Mutating a nanobody against a HEPN domain protein

The target is a HEPN domain-containing protein from Candidatus Nomurabacteria.

Target sequence: MSNQELIKFWFNSSKKDWEVVAVLMRSKSYMHALFFSHLSLEKYLKGMIVSNGGESPISHDLLLLAKRAKINLTDEHAKLLYEVNAFNIKARYDDYKNSFYKKATSEFTKKYISKINKFIIWLKKQ

Starting nanobody, numbered sequentially rather than by an antibody scheme: EVQLVESGGGLVQAGGSLRLSCVASGINIENGALAWYRQPPGNERDWVATIFGKDTLYADSVKGRFTVSRDNAKNTLYLQMNSLEPEDTATYYCWDYDRDIWGQGTLVTVSS

Folding the sequences together gives this model.
Amino acid sequence: MSNQELIKFWFNSSKKDWEVVAVLMRSKSYMHALFFSHLSLEKYLKGMIVSNGGESPISHDLLLLAKRAKINLTDEHAKLLYEVNAFNIKARYDDYKNSFYKKATSEFTKKYISKINKFIIWLKKQ
Amino acid sequence: EVQLVESGGGLVQAGGSLRLSCVASGINIENGALAWYRQPPGNERDWVATIFGKDTLYADSVKGRFTVSRDNAKNTLYLQMNSLEPEDTATYYCWDYDRDIWGQGTLVTVSS
């Protein structure tokens, strides 16, 4: 796969995963919508890393990925990425999942989906 | 030496069924997040289904017809596809989220 094809793959895969968020929101699968929002953002950052000539690390840590993509995060963005990192872990592990399911209300989920979407729009301007 | 290998694809008549397998080697898929994606001819790769611990999620287009499952003893992910339609024609890929590893795909062709 050429470098340009790999870049397109990451960005298109990110876009497709963001479309899944909408499906999960309509079905009220809020915990999983948050997981896919993390996944979409992760893939977008990996696309940015490859666009800059880097190699995408095997990592789900959004703060690490943003650093490798050479993004100058605001304090607000760094806090957001720290919070969103937990959606990957909490949505997958049984020990945390029951309590996270209760926290992932419609209002909670819409709040973070909106913040992540705005962050992705900001990333596109960088 | 980590690999995902899909199998079970083939030619099937509309309304038929197929079961796809994805055998993992070099990793343990127990409790992981794994997914099936498909790439129709000339199109981009689309999400089909995800298994996530004990939870399963499905794209609207396959809900009620496809079932994803996992056999931890065999380290294998399955996709049971029923009531197949020509629109289901695609190369089906298995994906491991944690390691960002794709299989090479298995072709499913649904004829009318």
């Amino acid at each position: 796969m050429s470098n340009q094809e790999l870049i397109k793959f990451w960005f298109n895969s990110s876009k497709k995963d963001w479309e899944v968020v909408a499906v999960l929101m309509r079905s009220k699968s809020y915990m999983h919508a948050l997981f896919f929002s993390h996944l979409s953002l992760e893939k977008y950052l990996k696309g940015m890393i490859v666009s800059n000539g880097g190699e995408s690390p095997i990592s789900h840590d959004l703060l690490l990925l943003a650093k490798r993509a050479k993004i100058n995060l605001t304090d607000e963005h760094a806090k957001l990425l720290y919070e969103v990192n937990a959606f990957n872990i909490k949505a997958r592990y049984d020990d945390y999942k029951n309590s996270f399911y209760k926290k992932a209300t419609s209002e909670f989920t819409k709040k973070y989906i909106s913040k992540i979407n705005k962050f992705i729009i900001w990333l596109k301007k960088q | 030496e980590v690999q995902l290998v899909e199998s079970g694809g083939g030619l099937v008549q509309a309304g038929g069924s197929l079961r796809l397998s994805c055998v993992a080697s070099g990793i343990n898929i127990e409790n992981g997040a794994l997914a099936w994606y498909r790439q129709p001819p000339g199109n981009e790769r689309d999400w089909v289904a995800t298994i996530f611990g004990k939870d399963t999620l499905y794209a609207d287009s396959v809900k009620g017809r496809f079932t994803v499952s996992r056999d931890n003893a065999k380290n294998t992910l399955y996709l049971q596809m029923n009531s197949l339609e020509p629109e289901d024609t695609a190369t089906y890929y298995c994906w491991d989220y944690d390691r960002d590893i794709w299989g090479q795909g298995t072709l499913v062709t649904v004829s009318s």

All structures and binding changes here are computed predictions, not measurements.

The first mutant is Y97A+D98N, in CDR3. The binder's Tyr97 lies against target Phe35 and Leu39 and hydrogen-bonds to Glu42, His60 and Asn88, while binder Asp98 makes a salt bridge to target Arg92 and a backbone hydrogen bond to His60. With this pair, the binder is predicted to grip the target far worse, and the starting design remains the incumbent. No reliable pose emerges. Losing the well-connected ring is a plausible cause, though the lost charge may also count.

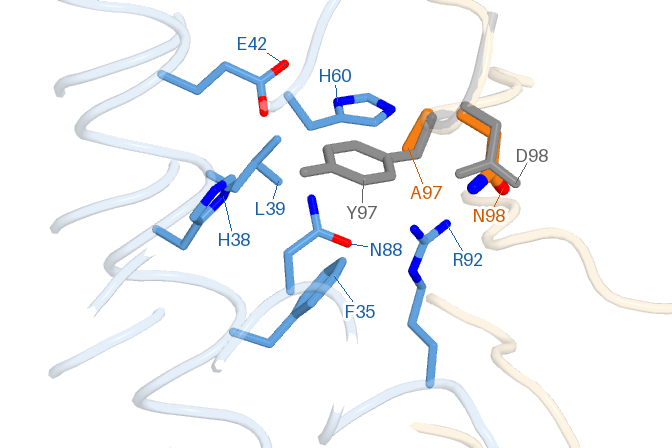
Y97A+D98N laid onto the starting pose, with old side chains gray, new ones orange, and target residues including Phe35, Glu42, His60 and Arg92 blue. Each close-up shows one of several predicted models, with close polar atoms joined by dashes; the text follows the consensus of the predictions, so the two can differ.

L57V+Y97R replaces the same tyrosine and shortens CDR2's Leu57, which rests on target Leu24 and His32. When you put these in, predicted affinity rises, and both are carried forward. Val57 keeps the leucine's partners. Arg97 still meets target Phe35, Leu39, His60 and Asn88, and adds a hydrogen bond to His38 and a salt bridge to Glu42. Binder Phe52 and Asp55 also pick up target Tyr93. Pairing a positive charge with the glutamate looks helpful, but this mutant cannot divide the credit.

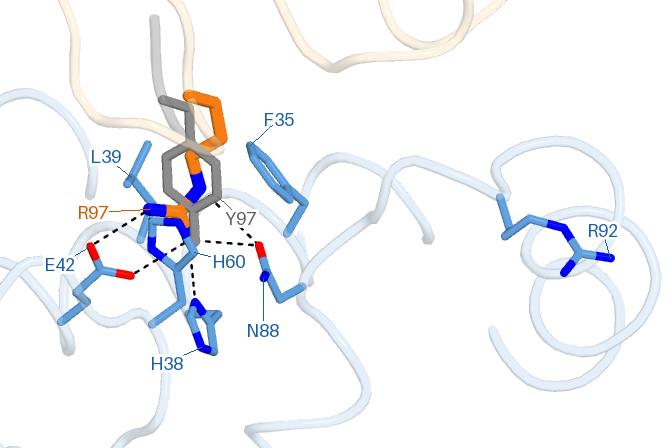
Y97R among target Phe35, His38, Leu39, Glu42, His60 and Asn88.

R99N changes a CDR3 arginine that only grazes target Ile58. Predicted binding is weaker than the incumbent's, so Arg99 stays. Asn99 grazes the same residue, but binder Asp55 loses its packing against target Tyr93, and framework Asp60 its salt bridge to target Arg26. The effect may therefore be indirect, through how the binder sits.

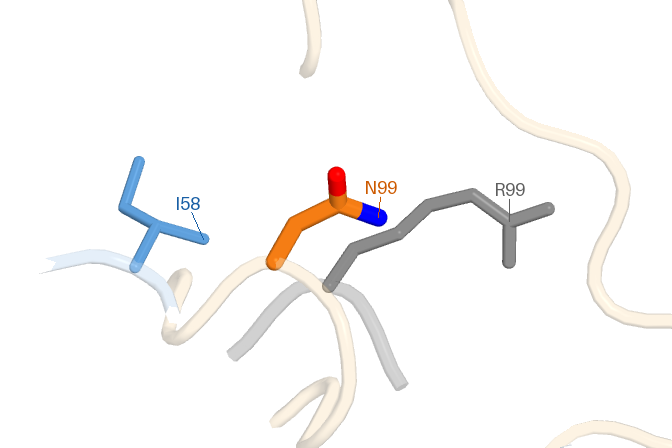
R99N beside target Ile58.

W95F shrinks the CDR3 tryptophan that leans on target Leu39. Under this mutation, computed affinity goes down sharply, and Trp95 is kept. The mutant cannot be placed with confidence. Perhaps the larger ring is needed to fill the space or to brace CDR3.

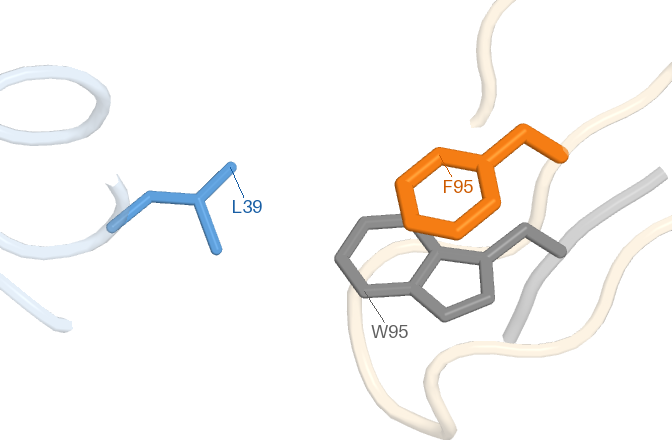
W95F beside target Leu39.

W95D+R97K changes that tryptophan together with the arginine paired with target Glu42. The predicted effect is that binding gets weaker, and the incumbent stands. The pose shifts: Asp95 finds no lasting partner, and Lys97 pairs with target Asp17 instead, still touching Leu39 but close to the like charge of Lys43. Binder Asp100 similarly ends up near target Glu42. Lost packing and charge repulsion could both contribute.

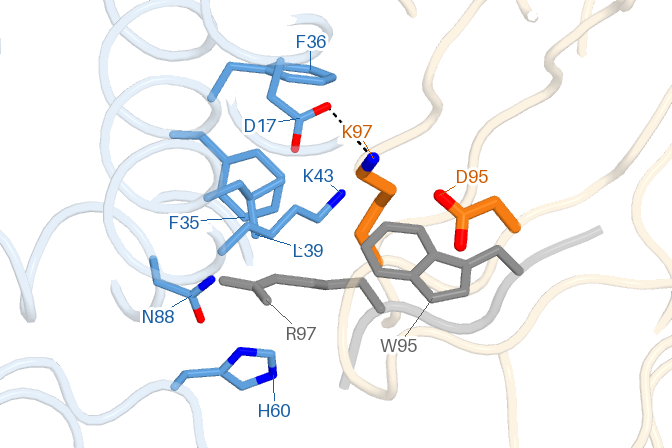
W95D+R97K with target Asp17, Phe35, Leu39, Lys43 and His60.

L34I alters a CDR1 leucine that has no stable contact with the target. This is predicted to be a better binder, and it becomes the incumbent. Ile34 makes no stable contact either, so the contacts do not explain the gain.

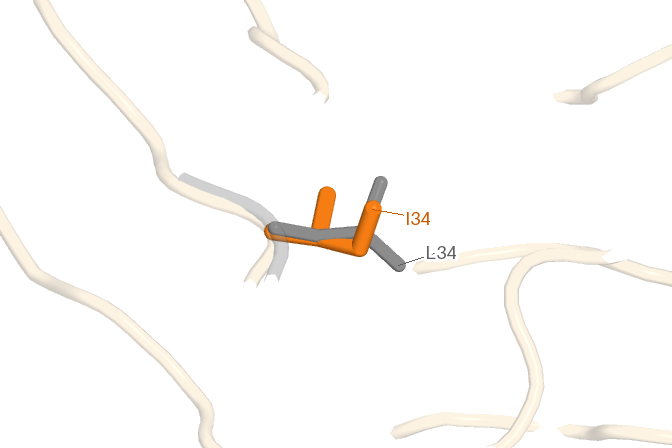
L34I, with no target residue near enough to draw.

D100Q removes the charge from a CDR3 aspartate that just brushes target Trp10 and Lys46. With it, the binder is expected to grip about the same, and Asp100 is retained. Gln100 hydrogen-bonds to target Glu42, Lys46 and His60. These bonds may only repay the cost of taking polar groups out of water.

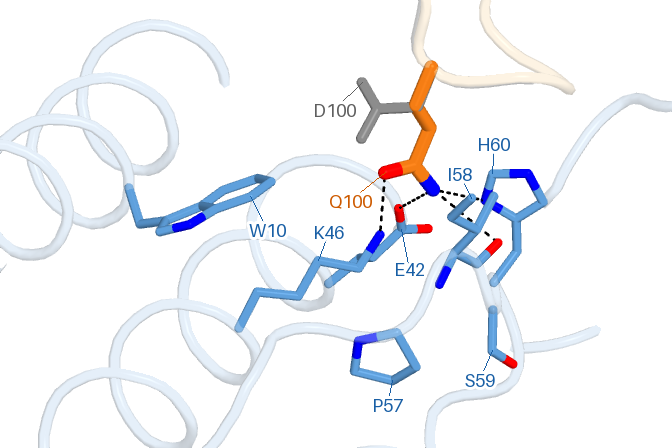
D100Q near target Trp10, Glu42, Lys46 and His60.

D55Y+R97V replaces Arg97, with its network around target Glu42 and His60, and CDR2's Asp55, which hydrogen-bonds to target Tyr93 and forms a salt bridge with the target's Lys97. When you put both in, modelled affinity falls steeply, and neither is kept. There is no dependable pose. Each mutation removes a salt bridge, so either or both could be responsible.

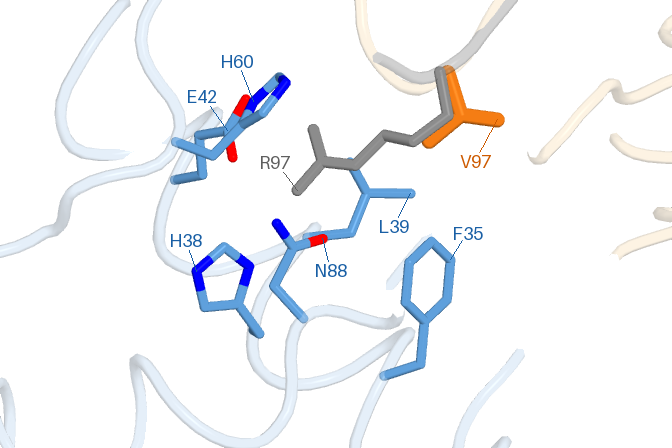
R97V laid onto the incumbent's pose, near target Phe35, His38, Glu42 and His60.

E30G strips the side chain from a CDR1 glutamate with no persistent target contact. Binding is predicted to weaken relative to the incumbent, so Glu30 stays. Gly30 likewise has no partner, and the contacts offer no explanation, although glycine might loosen the loop.

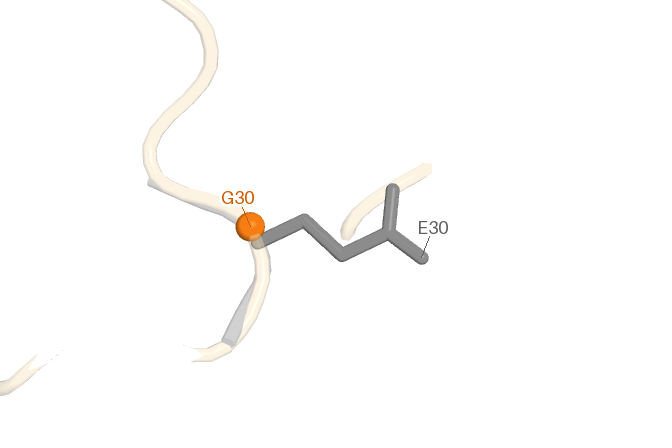
E30G, with no target residue within drawing range.

R97Q changes only the arginine that lies along target Phe35 and Leu39 and bonds to His38, Glu42, His60 and Asn88. Under R97Q, predicted affinity goes down a long way, and the incumbent holds. The binder shifts, leaving Gln97 with just target Phe35 and detaching binder Phe52 and Asp55 from target Tyr93. A shorter, neutral amide apparently cannot sustain this polar network.

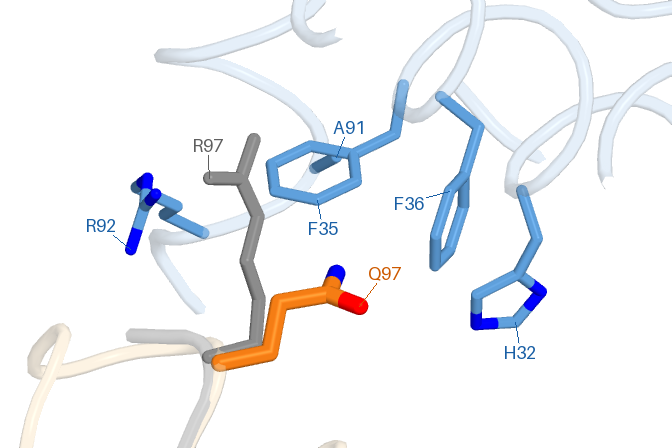
R97Q with the old binder laid onto the new pose, near target His32, Phe35, Phe36 and Arg92.

F52N replaces the CDR2 ring nestled among target His32, Phe35, Ile89 and Tyr93. The computed effect is that binding gets much weaker, so Phe52 remains. No convincing pose is found, presumably because a small polar side chain cannot cover this largely aromatic, hydrophobic patch.

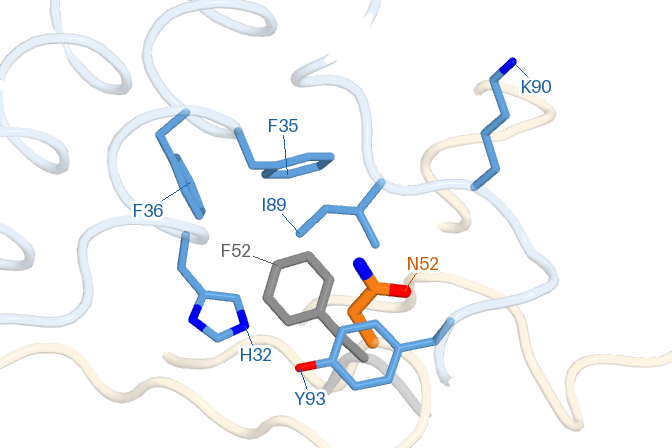
F52N laid onto the incumbent's pose, among target His32, Phe35, Ile89 and Tyr93.

V57Y enlarges the CDR2 valine that sits against target Leu24 and His32. This is expected to be a far worse binder, and it is dropped. Its placement is uncertain. Since leucine and valine both fit here, the rigid tyrosine ring may simply be too bulky.

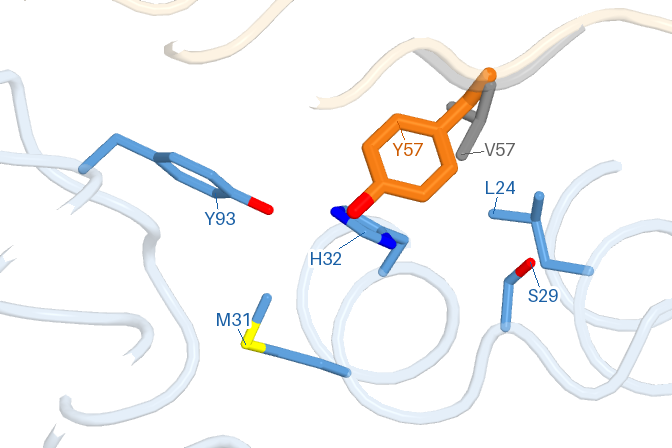
V57Y laid onto the incumbent's pose, near target Leu24, Met31 and His32.

F52D puts an acid in place of the ring touching target His32, Phe35, Ile89 and Tyr93. With F52D, the modelled grip is far worse, and the incumbent is unchanged. As with asparagine, no trustworthy pose results. The packing is presumably lost, and burying a charge would add to the cost.

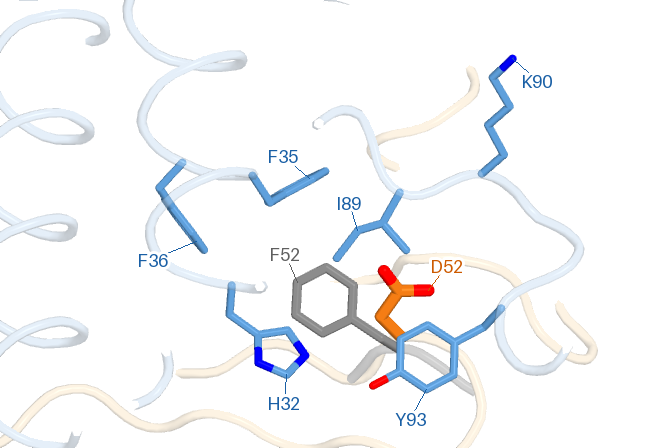
F52D laid onto the incumbent's pose, among target His32, Phe35, Ile89 and Tyr93.

N31D+G53F changes two marginal contacts: CDR1's Asn31 skims the target from Lys90 to Tyr93, and CDR2's Gly53 skims target Tyr93. When you put these in, predicted affinity falls heavily, and both are discarded. Asp31 only brushes target Ala91, while Phe53 packs against target Ile89 and Tyr93. Other packing appears nearby, and binder Asp55 swaps its packing on target Tyr93 for His32. The contacts do not readily explain the loss; loop strain or the added charge might.

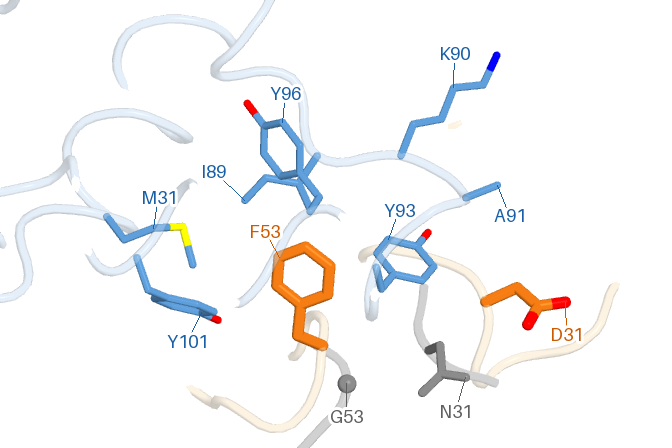
N31D+G53F near target Ile89, Lys90, Ala91 and Tyr93.

F52L+G53P changes that same glycine and the neighbouring ring, which spans target His32, Phe35, Ile89 and Tyr93. Binding is predicted to weaken greatly, so the incumbent stays. No pose is well defined. Leucine offers less surface and proline restricts the backbone, but their effects cannot be separated.

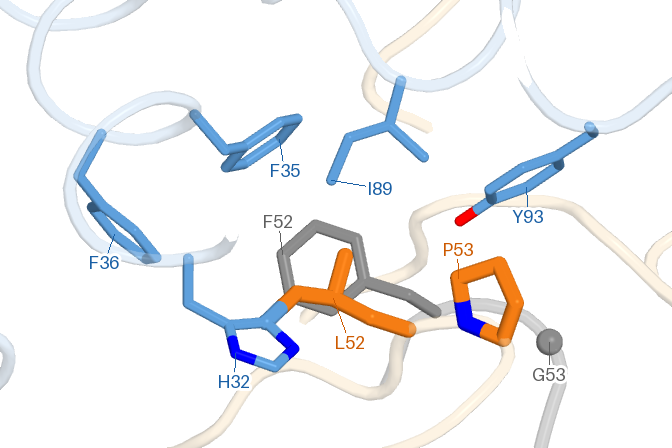
F52L+G53P with target His32, Phe35, Ile89 and Tyr93.

A33V enlarges a CDR1 alanine that makes no consistent target contact. Under A33V, computed affinity goes up, and this mutant becomes the incumbent. Val33 reaches target Ile89, which binder Phe52 also touches, so the added methyl groups seem to extend an existing hydrophobic patch.

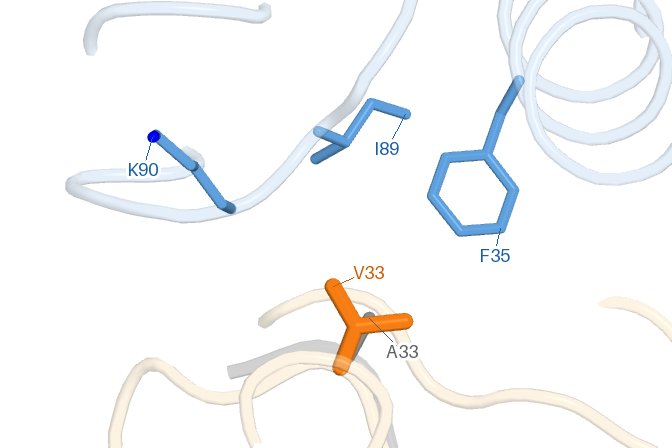
A33V near target Phe35, Ile89 and Lys90.

R97Y restores the starting tyrosine in place of the arginine bonded to target His38, Glu42, His60 and Asn88. The expected effect is that binding gets much weaker, and Arg97 stays. Tyr97 recovers its original hydrogen bonds but offers neither the salt bridge nor the bond to target His38. Binder Val33 and Phe52 both lose target Ile89, and Phe52 also loses target Tyr93. This suggests that arginine both matches the local charge and seats the other loops, and that it contributed to the gain from L57V+Y97R.

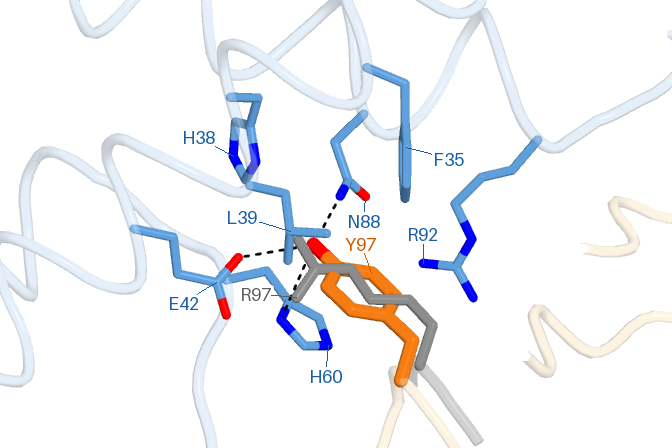
R97Y among target Phe35, His38, Glu42, His60, Asn88 and Arg92.

F52Y adds a hydroxyl to the ring lying among target His32, Phe35, Ile89 and Tyr93. This is predicted to be a much worse binder, and Phe52 is retained. Tyr52 keeps these partners except Tyr93. Farther away, binder Arg97 loses its backbone hydrogen bond to target His60, and framework Glu44 its packing on target Asn12. The site may be unable to house a hydroxyl without nudging the whole binder.

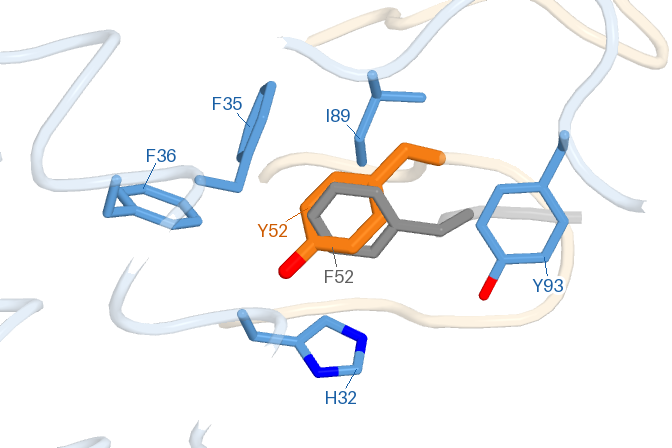
F52Y among target His32, Phe35, Ile89 and Tyr93.

The best design overall carries A33V+L34I+L57V+Y97R. It is predicted to bind far better than the starting nanobody, with a confidently modelled interface.

Final sequence: EVQLVESGGGLVQAGGSLRLSCVASGINIENGVIAWYRQPPGNERDWVATIFGKDTVYADSVKGRFTVSRDNAKNTLYLQMNSLEPEDTATYYCWDRDRDIWGQGTLVTVSS

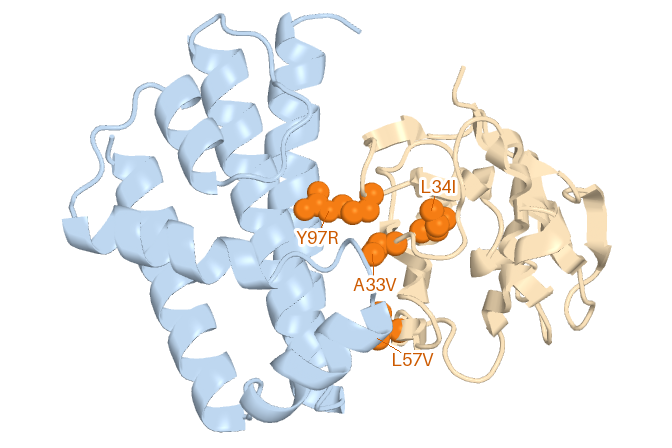
The final complex, with the target pale blue, the binder pale orange and the side chains that differ from the start as orange spheres.

Against this target, the predictions favor arginine at binder position 97, where its stem lies on target Phe35 and Leu39 and it bonds to His38, Glu42, His60 and Asn88. They also favor phenylalanine at binder position 52, against target His32, Phe35, Ile89 and Tyr93. Around these anchors they prefer tryptophan at 95 on target Leu39, valine at 33 on target Ile89, and a modest aliphatic side chain at 57 on target Leu24 and His32.

The favored design keeps salt bridges from binder Asp46, Asp55 and Asp60 to target Lys16, Lys97 and Arg26 respectively, framework Trp47 on target Val20 and Phe36, and binder Asp98's backbone bond to target His60, although none of these binder residues is mutated alone. The predictions also prefer binder Glu30, Ile34 and Arg99 despite little or no contact. They disfavor polar groups at 52, even a hydroxyl, a smaller ring at 95, tyrosine at 57, and every replacement tried for Arg97. Extra contacts at 53 or 100 come with no predicted gain in the mutants tried.